The target was an ANTAR domain-containing protein from Nocardia, or possibly one domain of it. The site in question lay mostly on helices, with the rest on a short loop and a stretch near the C-terminus.

Target sequence: MSEPERTEALDRQLRLFCHLMLGSADAAEHMMRQIHRHALEHQVGQQDQRSERLRLFGIAADLCGVHPTAPP

Starting antibody Fv: VH: QVQLVQSGAEVKKPGASVKVSCKASGYTEGLYVDNWVRQAPGQGLEWMGWILSDFGATNYAQKVQGRVTMTADTSTSTAYMDLRSLRSDDTAVYYCARESFNVYSWNIDVWGQGTTVTVSS VL: DIVMTQTPLSLSVTPGQPASISCKSSQSLLSSNGETYLYWYLQKPGQPPQLLIYKVSNRFSGVPDRFSGSGSGTDFTLKISRVEAEDVGIYYCMQDFELPLTFGQGTKVEIK

Backbone model:
């Protein structure tokens, strides 16, 4: 998978996550913009793709107000 | 491709509980959502709720809120739906349906074979 | 909740003839991202539902090209250009614009 395809896939995953958490496609779009803005303002650089995925989903969870239960 | 295999048919009395399992035969990379949908005899499809893997976050349809608990065990790739205080109008086929976050297509929609739950006196 | 209304509720079709199913939503399914969250499922006799069309007009993998979806906003149509025996079952539209997910009542398609 090329880098643009990976970035697009991550955005789809984040969008689906927000959609399911917020219960609305439009709310998810507003949240996607907030996630990307937050990620740019707090970027730490020098991250591999796996760490960036975890960081972005962490931001998404926090902004959506979702608190994970105990890990399975 | 992932396949979802559900537990067998159940016959219950009113007031009892039922726990339906849904096991994935393949490994799903990343986050996924398991939806639960039921179908009463001769009726259409009714969404009951979903659970997000790893986070354990859920959203339940208002009609079953308070009577349902959805859980997931990502180590065994198994989702569970526990419906309590059963009534005769809970008689239905119960389906799990998975959405995966790691697909090249726009939507992966995999359904289990269904689990018949009969609630009768 | 978004109400999904299908018409007709039943179709009896001669093999090889076209079929058309209407689905209307109680509010627009168009998101600000330009996508419309309308889906079509087929439930064949004795089987779980299977996805046919996602986001109005996109055929899911393995779905024959005799199936097509169209529409916008609140009005959607599923067409089968030539009905075959394997197309028998109940067709459902579904919205995933907002929770709860809701389905139409179903359209039963039978062969004459």
């Amino acid at each position: 998978m090329s880098e643009p395809e990976r970035t697009e896939a991550l955005d789809r995953q984040l969008r689906l996550f927000c959609h399911l958490m917020l219960g609305s496609a439009d709310a998810a779009e507003h949240m996607m913009r907030q996630i990307h803005r937050h990620a740019l303002e707090h970027q730490v650089g020098q991250q591999d793709q796996r760490s960036e995925r975890l960081r972005l989903f962490g931001i998404a969870a926090d902004l959506c107000g979702v608190h994970p239960t105990a890990p399975p | 491709q992932v396949q979802l295999v559900q537990s067998g048919a159940e016959v219950k009395k009113p007031g009892a509980s039922v726990k339906v399992s849904c096991k994935a035969s393949g490994y799903t990379e990343g986050l996924y959502v398991d939806n639960w949908v039921r179908q009463a005899p001769g009726q259409g499809l009714e969404w009951m709720g979903w659970i997000l893997s790893d986070f354990g976050a859920t959203n339940y349809a208002q009609k079953v809120q308070g009577r349902v608990t959805m859980t997931a065990d990502t180590s065994t790739s198994t989702a569970y739906m526990d419906l309590r205080s059963l009534r005769s109008d809970d008689t239905a086929v119960y389906y799990c349906a998975r959405e995966s976050f790691n697909v090249y297509s726009w939507n992966i929609d995999v359904w289990g074979q269904g689990t018949t739950v009969t609630v009768s006196s | 909740d978004i109400v999904m209304t299908q018409t007709p509720l039943s179709l009896s079709v001669t093999p090889g003839q076209p079929a058309s199913i209407s689905c209307k939503s109680s509010q627009s399914l168009l998101s600000s991202n330009g996508e419309t969250y309308l889906y079509w499922y087929l439930q064949k006799p004795g089987q779980p539902p299977q996805l046919l069309i996602y986001k109005v007009s996109n055929r899911f993998s393995g779905v024959p090209d005799r199936f097509s979806g169209s529409g916008s906003g609140t009005d959607f149509t599923l067409k089968i250009s030539r009905v075959e025996a394997e197309d028998v079952g109940i067709y459902y539209c579904m919205q995933d614009f907002e929770l709860p997910l809701t389905f139409g009542q179903g359209t039963k398609v039978e062969i004459k």

All structures and binding effects described here were computed, and none was measured. Antibody residues are marked heavy or light and numbered sequentially along each chain; unmarked residues are the target's.

The first mutant had histidine in place of both heavy Phe55 (CDR-H2) and light Ser31 (CDR-L1). The starting design, as parent sequence, had no reliable placement on the target, so their contacts were unknown. Predicted affinity was lower, and no dependable pose emerged to explain why.

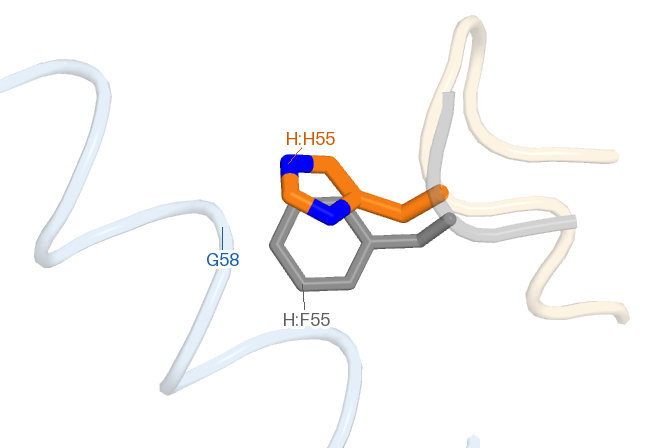
Histidine in place of heavy Phe55 near Gly58, with the parent overlaid on the mutant's pose (old side chain gray, new orange, target blue). The close-ups each come from a single predicted structure, whose polar contacts are dashed; the text follows the consensus of the predictions, so the two can differ.

Next came tryptophan in place of heavy Asn59 (CDR-H2), methionine in place of light Ser32 and histidine in place of light Asn33 (both CDR-L1), none with known partners. This mutant scored about level with the parent sequence, remained uncertainly placed and was not kept.

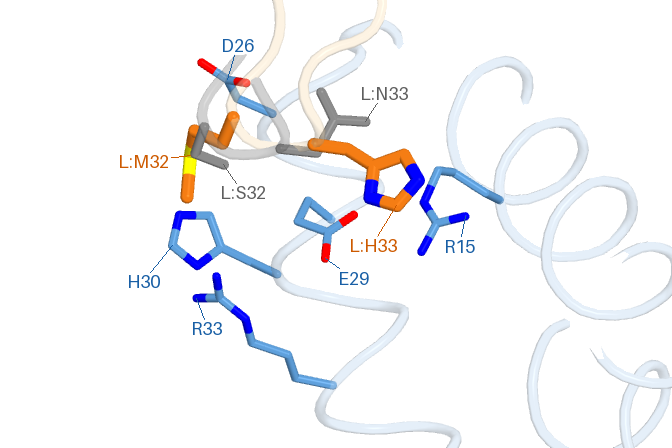
Methionine and histidine in place of light Ser32 and Asn33, near Asp26 and Glu29.

Glycine in place of heavy Leu52 and alanine in place of heavy Gly56, both in CDR-H2, were combined with leucine in place of light Asn33. The mutant was predicted to bind worse. Neither it nor the parent offered trustworthy contacts to interpret.

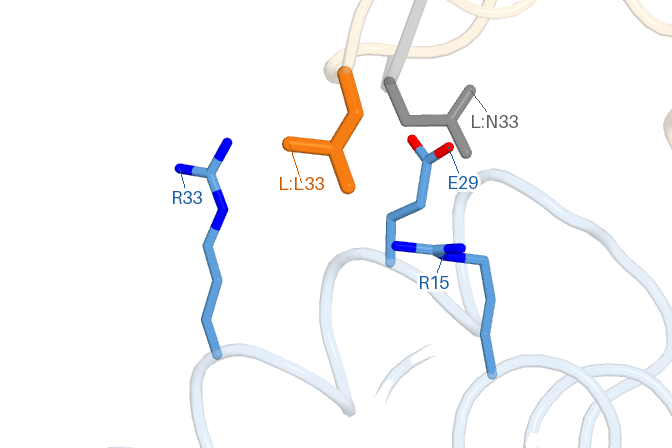
Leucine in place of light Asn33, near Arg15, Glu29 and Arg33.

Another mutant carried phenylalanine in place of heavy Leu52, serine in place of heavy Phe101 (CDR-H3) and asparagine in place of light Leu99 (CDR-L3). Together the swaps were predicted to be harmless, but the pose stayed unresolved and the parent sequence was retained.

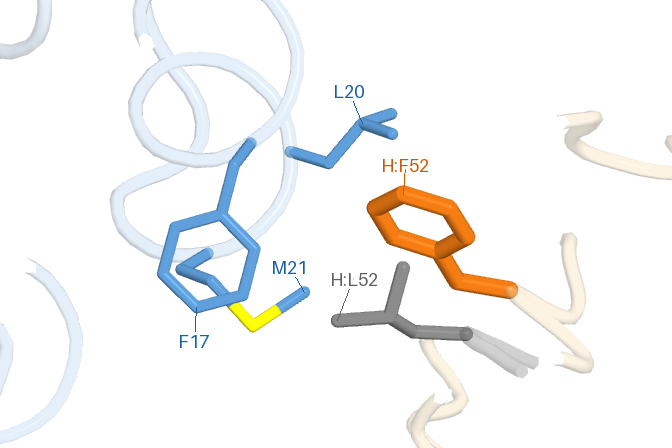
Phenylalanine in place of heavy Leu52, near Phe17, Leu20 and Met21.

Valine in place of heavy Phe55 was paired with tyrosine in place of light Asn33. The pair scored below the parent sequence, again without a credible pose to suggest a cause.

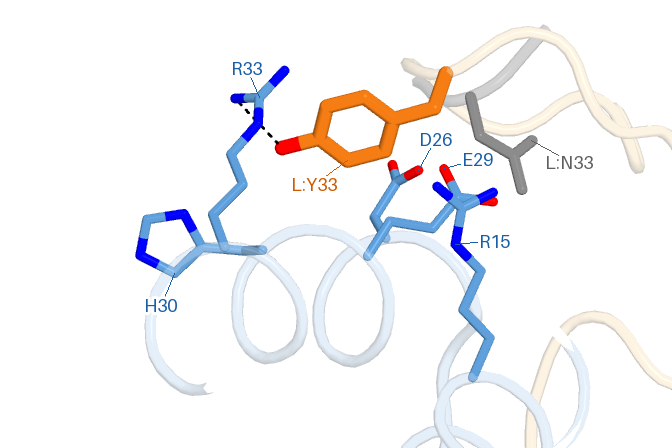
Tyrosine in place of light Asn33, near Arg15, Asp26 and Glu29.

The next mutant put alanine in place of heavy Ser53, aspartate in place of heavy Gly56 and glutamate in place of heavy Tyr104 (CDR-H3), all without established contacts. Predicted affinity was far higher, and this became the parent sequence. A defined pose appeared, in which heavy Ala53 and Asp56 only grazed Thr69 and heavy Glu104 just reached Arg12. Negative charge near that arginine may have helped orient the antibody, but such faint contacts did not explain the size of the gain or single out one swap.

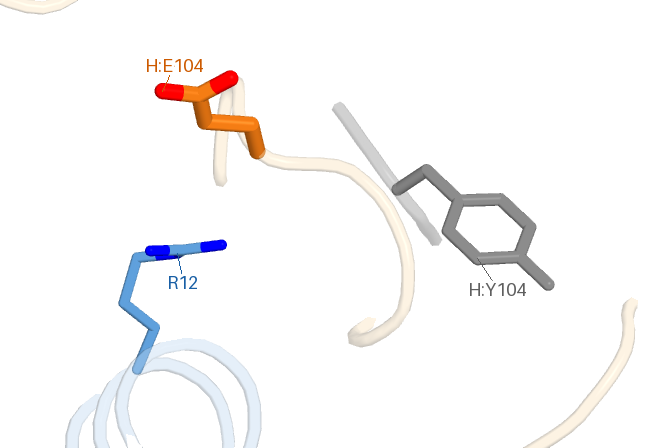
Glutamate in place of heavy Tyr104 near Arg12, with the parent overlaid on the mutant's pose.

Histidine went in place of heavy Phe101, which had rested against Gln13, Leu16, Phe17 and Leu20, and asparagine in place of light Ser31, which had hydrogen-bonded to Asp26. The mutant was predicted to bind far worse. The histidine merely brushed Arg12 and Gln13, the asparagine lay against Ala25, and heavy Asp54 lost its hydrogen bonds to Thr69. A smaller, polar ring probably suited the hydrophobic helix face poorly, though the light swap may have contributed.

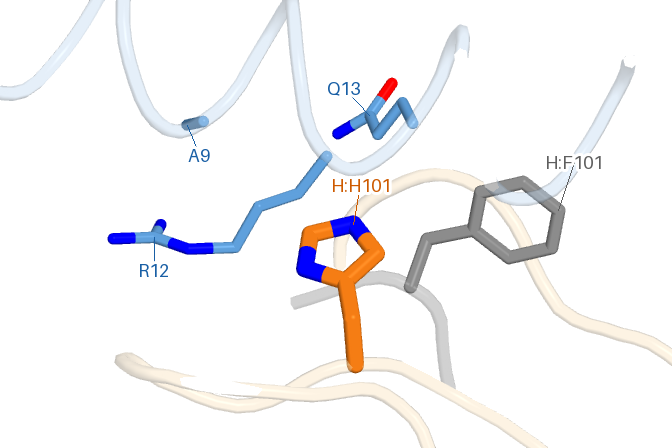
Histidine in place of heavy Phe101 near Arg12 and Gln13, with the parent overlaid on the mutant's pose.

Histidine in place of heavy Phe101 was also tried with glutamine in place of heavy Asn102 and glutamate in place of light Leu99. The asparagine had hydrogen-bonded to Gln13, while the leucine had met Gly23 through packing and a backbone hydrogen bond. This mutant scored far below the parent sequence. It had no reliable pose, perhaps because two hydrophobic contact residues had turned polar at once.

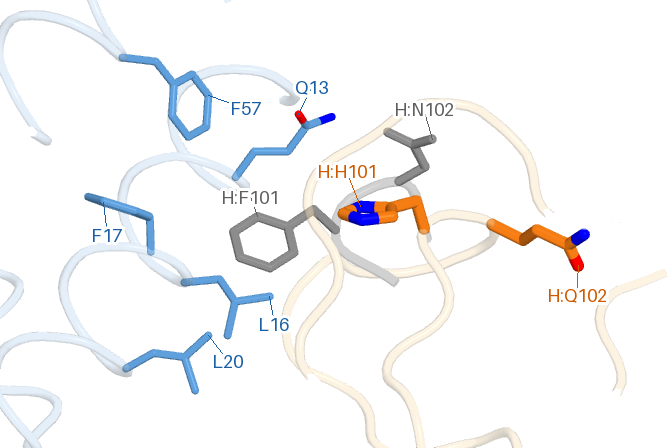
Histidine and glutamine in place of heavy Phe101 and Asn102, overlaid on the parent's pose near Gln13, Leu16 and Phe17.

Threonine in place of heavy Phe55 came with asparagine in place of heavy Asp56. The ring had nestled among Phe17, Val66, His67 and Pro68, and the aspartate had skimmed Thr69. Predicted affinity was much lower. The placement became uncertain, plausibly because threonine was too small to bridge the helix and the C-terminal loop, although the lost charge could also have mattered.

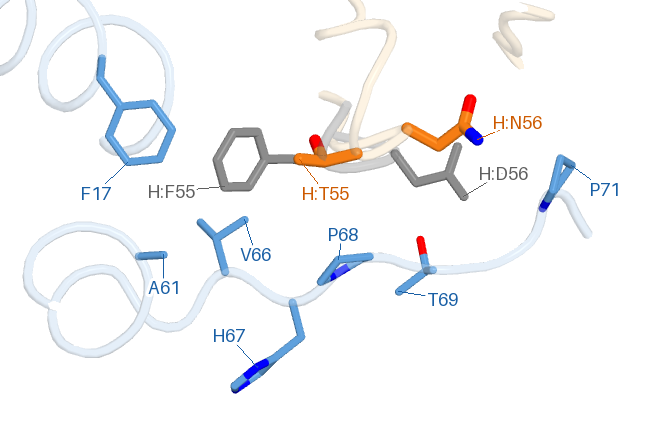
Threonine and asparagine in place of heavy Phe55 and Asp56, near Phe17, Pro68 and Thr69.

A further mutant had leucine in place of heavy Phe101 on the hydrophobic helix face, histidine in place of light Asn33 and arginine in place of light Phe97 (CDR-L3). Light Asn33 had hydrogen-bonded to Glu29, and the light Phe97 ring had covered Ala25 and Asp26. The set was predicted to be harmful. Leucine still reached Leu16, Phe17 and Leu20, and arginine formed a salt bridge with Asp26, but the hydrogen bonds from light position 33 to Glu29 and light Ser31 to Asp26 disappeared. Those losses may have outweighed the new charge pair.

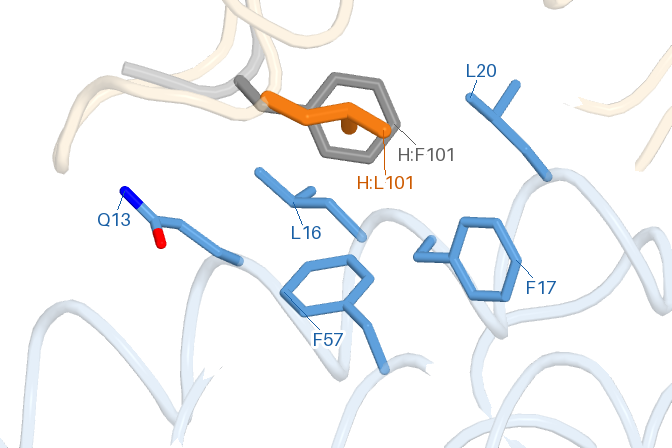
Leucine in place of heavy Phe101, near Leu16, Phe17 and Leu20.

Valine in place of heavy Trp50, tyrosine in place of heavy Phe55 and aspartate in place of heavy Glu99 followed. The tryptophan had lain over Leu20 and Met21, the phenylalanine between Phe17 and the C-terminal loop, and the glutamate against Leu16. Predicted affinity was about unchanged, and the parent sequence stayed. Valine kept only Leu20, aspartate hardly reached Leu16, and tyrosine contacted Phe17, Phe57, Ala61 and Pro68. Heavy Phe101 slipped off Phe17 and Leu20, but heavy Leu52 picked up Leu20 and Met21, possibly compensating.

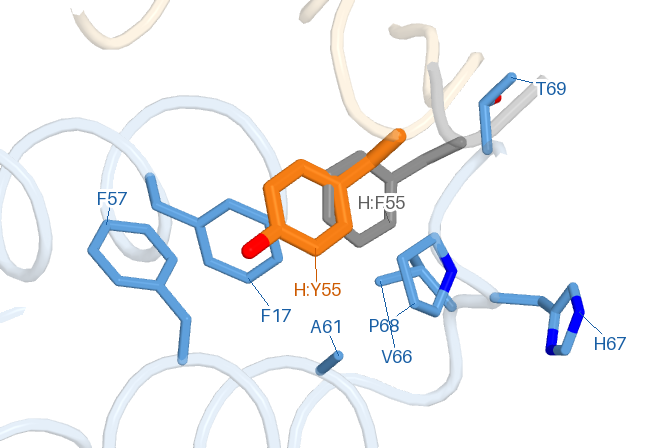
Tyrosine in place of heavy Phe55, near Phe17, Phe57, Ala61 and Pro68.

Phenylalanine in place of heavy Leu52, which had touched Phe17, was joined by aspartate in place of heavy Trp106 (CDR-H3), which had leaned on Arg15 and Leu16. The mutant was predicted to bind better and became the parent sequence. The new ring spanned Phe17, Leu20 and Met21, while the aspartate formed a salt bridge with Arg12. The heavy CDR-H3 backbone also gained hydrogen bonds to Arg12 and Gln13. Fuller hydrophobic coverage and charge pairing were both plausible causes, and their shares could not be separated.

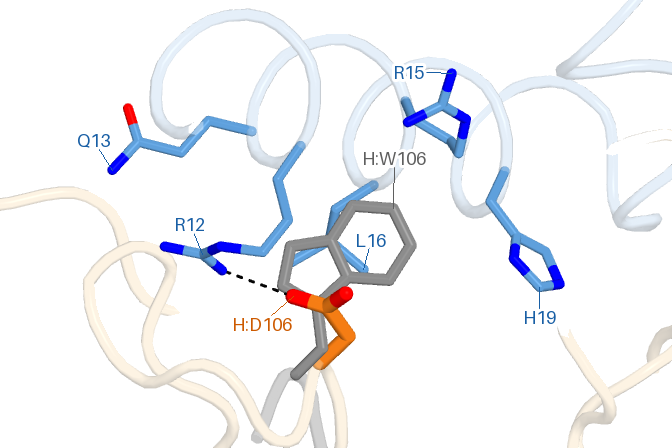
Aspartate in place of heavy Trp106, near Arg12, Arg15 and Leu16.

Tyrosine was then put in place of heavy Glu29 (CDR-H1), which had no lasting contact, and glutamine in place of heavy Glu104, at the fringe of Arg12. The result scored far below the parent sequence. Neither new residue engaged the target steadily, and Arg12 lost both its salt bridge to heavy Asp106 and its hydrogen bond to heavy Phe101. Removing two negative charges may have weakened the attraction that held the arginine in position.

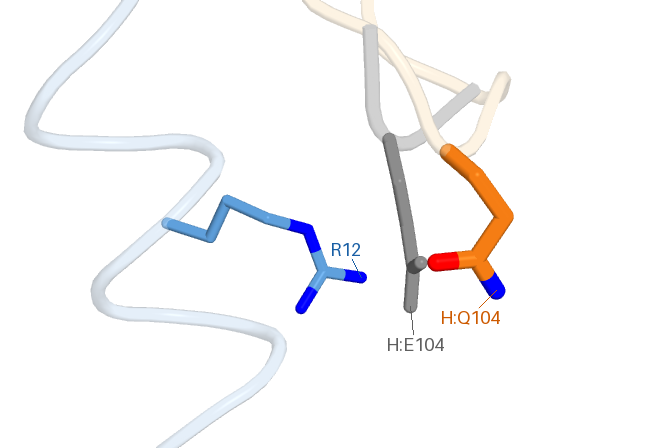
Glutamine in place of heavy Glu104, near Arg12.

Glycine went in place of both heavy Asp54, whose backbone had hydrogen-bonded to Thr69, and heavy Asp106, the partner of Arg12. Predicted affinity was lower. Heavy Gly54 preserved the bonds to Thr69, whereas heavy Gly106 only brushed Leu16. The missing salt bridge was the likeliest cause, with added loop flexibility another possibility.

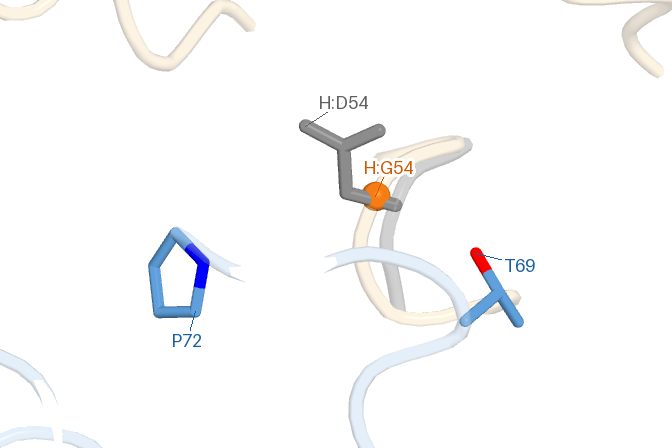
Glycine in place of heavy Asp54, near Thr69 and Pro72.

Threonine in place of heavy Asp56, which by now sat against Thr69, accompanied leucine in place of light Tyr37 (CDR-L1), which had pressed on His19 and Ala25. The swaps were predicted to be very harmful. Both new side chains made only glancing contact with those partners, and light Ser31 lost its hydrogen bond to Asp26. Leucine probably lacked the ring's reach, and the loss of an acidic residue may have added to the cost.

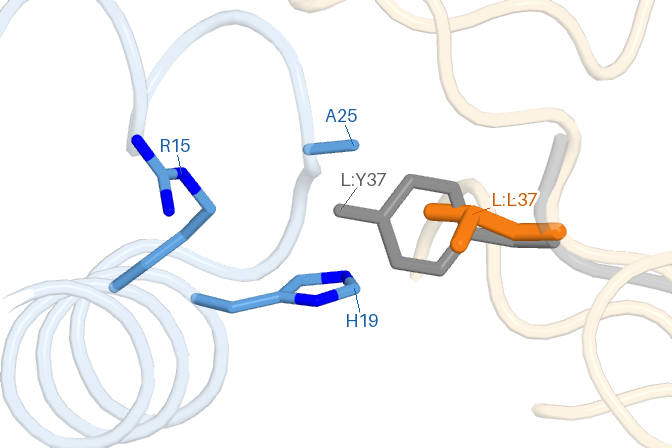
Leucine in place of light Tyr37, near Arg15, His19 and Ala25.

In CDR-L3, serine was put in place of light Asp96 and leucine in place of light Phe97. They had made backbone hydrogen bonds to His19 and Ala25 respectively, with the ring lying on Ala25 and Asp26. The mutant scored about the same as the parent sequence and was not adopted. Both bonds survived, and leucine added a backbone bond to His19 while losing the ring's packing. This stretch appeared to rely largely on its main chain.

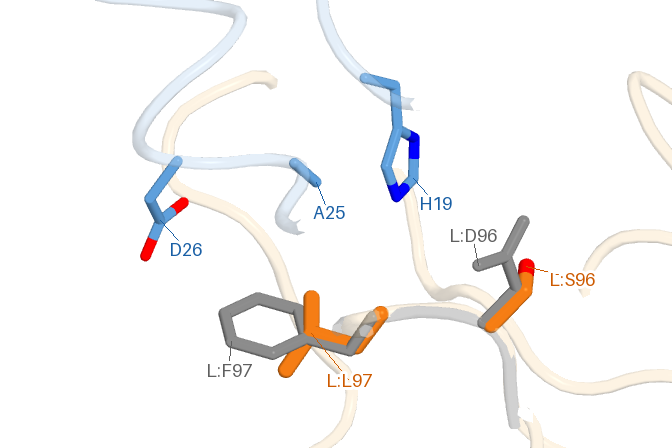
Serine and leucine in place of light Asp96 and Phe97, near His19, Ala25 and Asp26.

Tyrosine in place of heavy Asp106, which had paired with Arg12, was combined with histidine in place of light Phe97, which had covered Ala25 and Asp26. This mutant was predicted to bind much worse. Tyrosine found no stable partner, and histidine kept only the backbone bond to Ala25. Hydrogen bonds from heavy Phe101 to Arg12 and Gln13 were lost, as was one from light Ser32 to Asp26. Since light position 97 had tolerated leucine, disruption around Arg12 seemed the likelier cause.

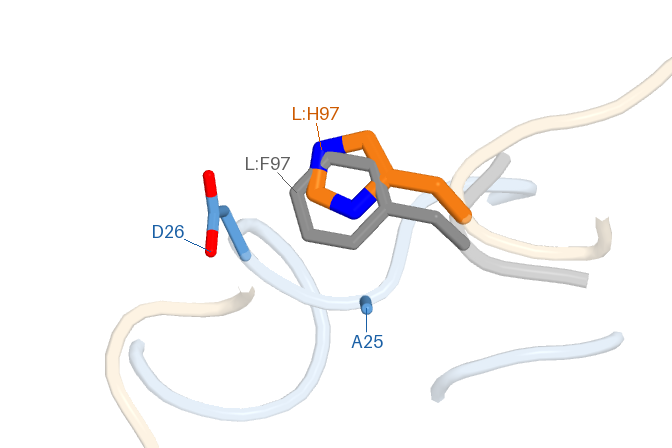
Histidine in place of light Phe97, near Ala25 and Asp26.

The best design overall carried heavy Phe52, Ala53, Asp56, Glu104 and Asp106, with the light chain unchanged. Its predicted affinity was far higher than that of the start, and its interface was modelled with moderate confidence.

Final sequence: VH: QVQLVQSGAEVKKPGASVKVSCKASGYTEGLYVDNWVRQAPGQGLEWMGWIFADFDATNYAQKVQGRVTMTADTSTSTAYMDLRSLRSDDTAVYYCARESFNVESDNIDVWGQGTTVTVSS VL: DIVMTQTPLSLSVTPGQPASISCKSSQSLLSSNGETYLYWYLQKPGQPPQLLIYKVSNRFSGVPDRFSGSGSGTDFTLKISRVEAEDVGIYYCMQDFELPLTFGQGTKVEIK

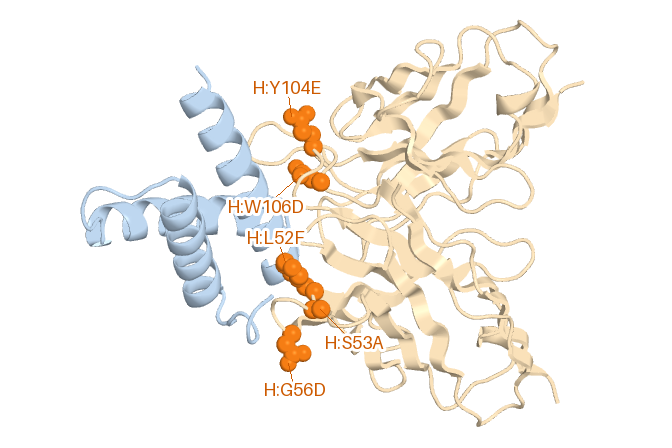
The final complex, with the target pale blue, the antibody pale orange and side chains that differ from the start as orange spheres.

The predictions favored large hydrophobic side chains over the patch formed by Leu16, Phe17, Leu20 and Met21, supplied by heavy Trp50, Phe52 and Phe101. They also favored an aromatic ring at heavy position 55 to link Phe17 with Pro68. Beside this core, they preferred acidic residues at heavy positions 104 and 106, facing Arg12. On the light chain, they favored Tyr37 against the target's His19 and Ala25, and small polar residues at positions 31 to 33 to hydrogen-bond with the target's Asp26 and Glu29. Backbone hydrogen bonds from heavy position 54 and light positions 96, 97 and 99 completed the interface.

Because swaps always came in groups, each preference remained an inference. Within that limit, the predictions argued against histidine at heavy position 101, small side chains at heavy position 55, losing the ring at light position 37, and removing negative charge near Arg12, even where the direct contact looked slight.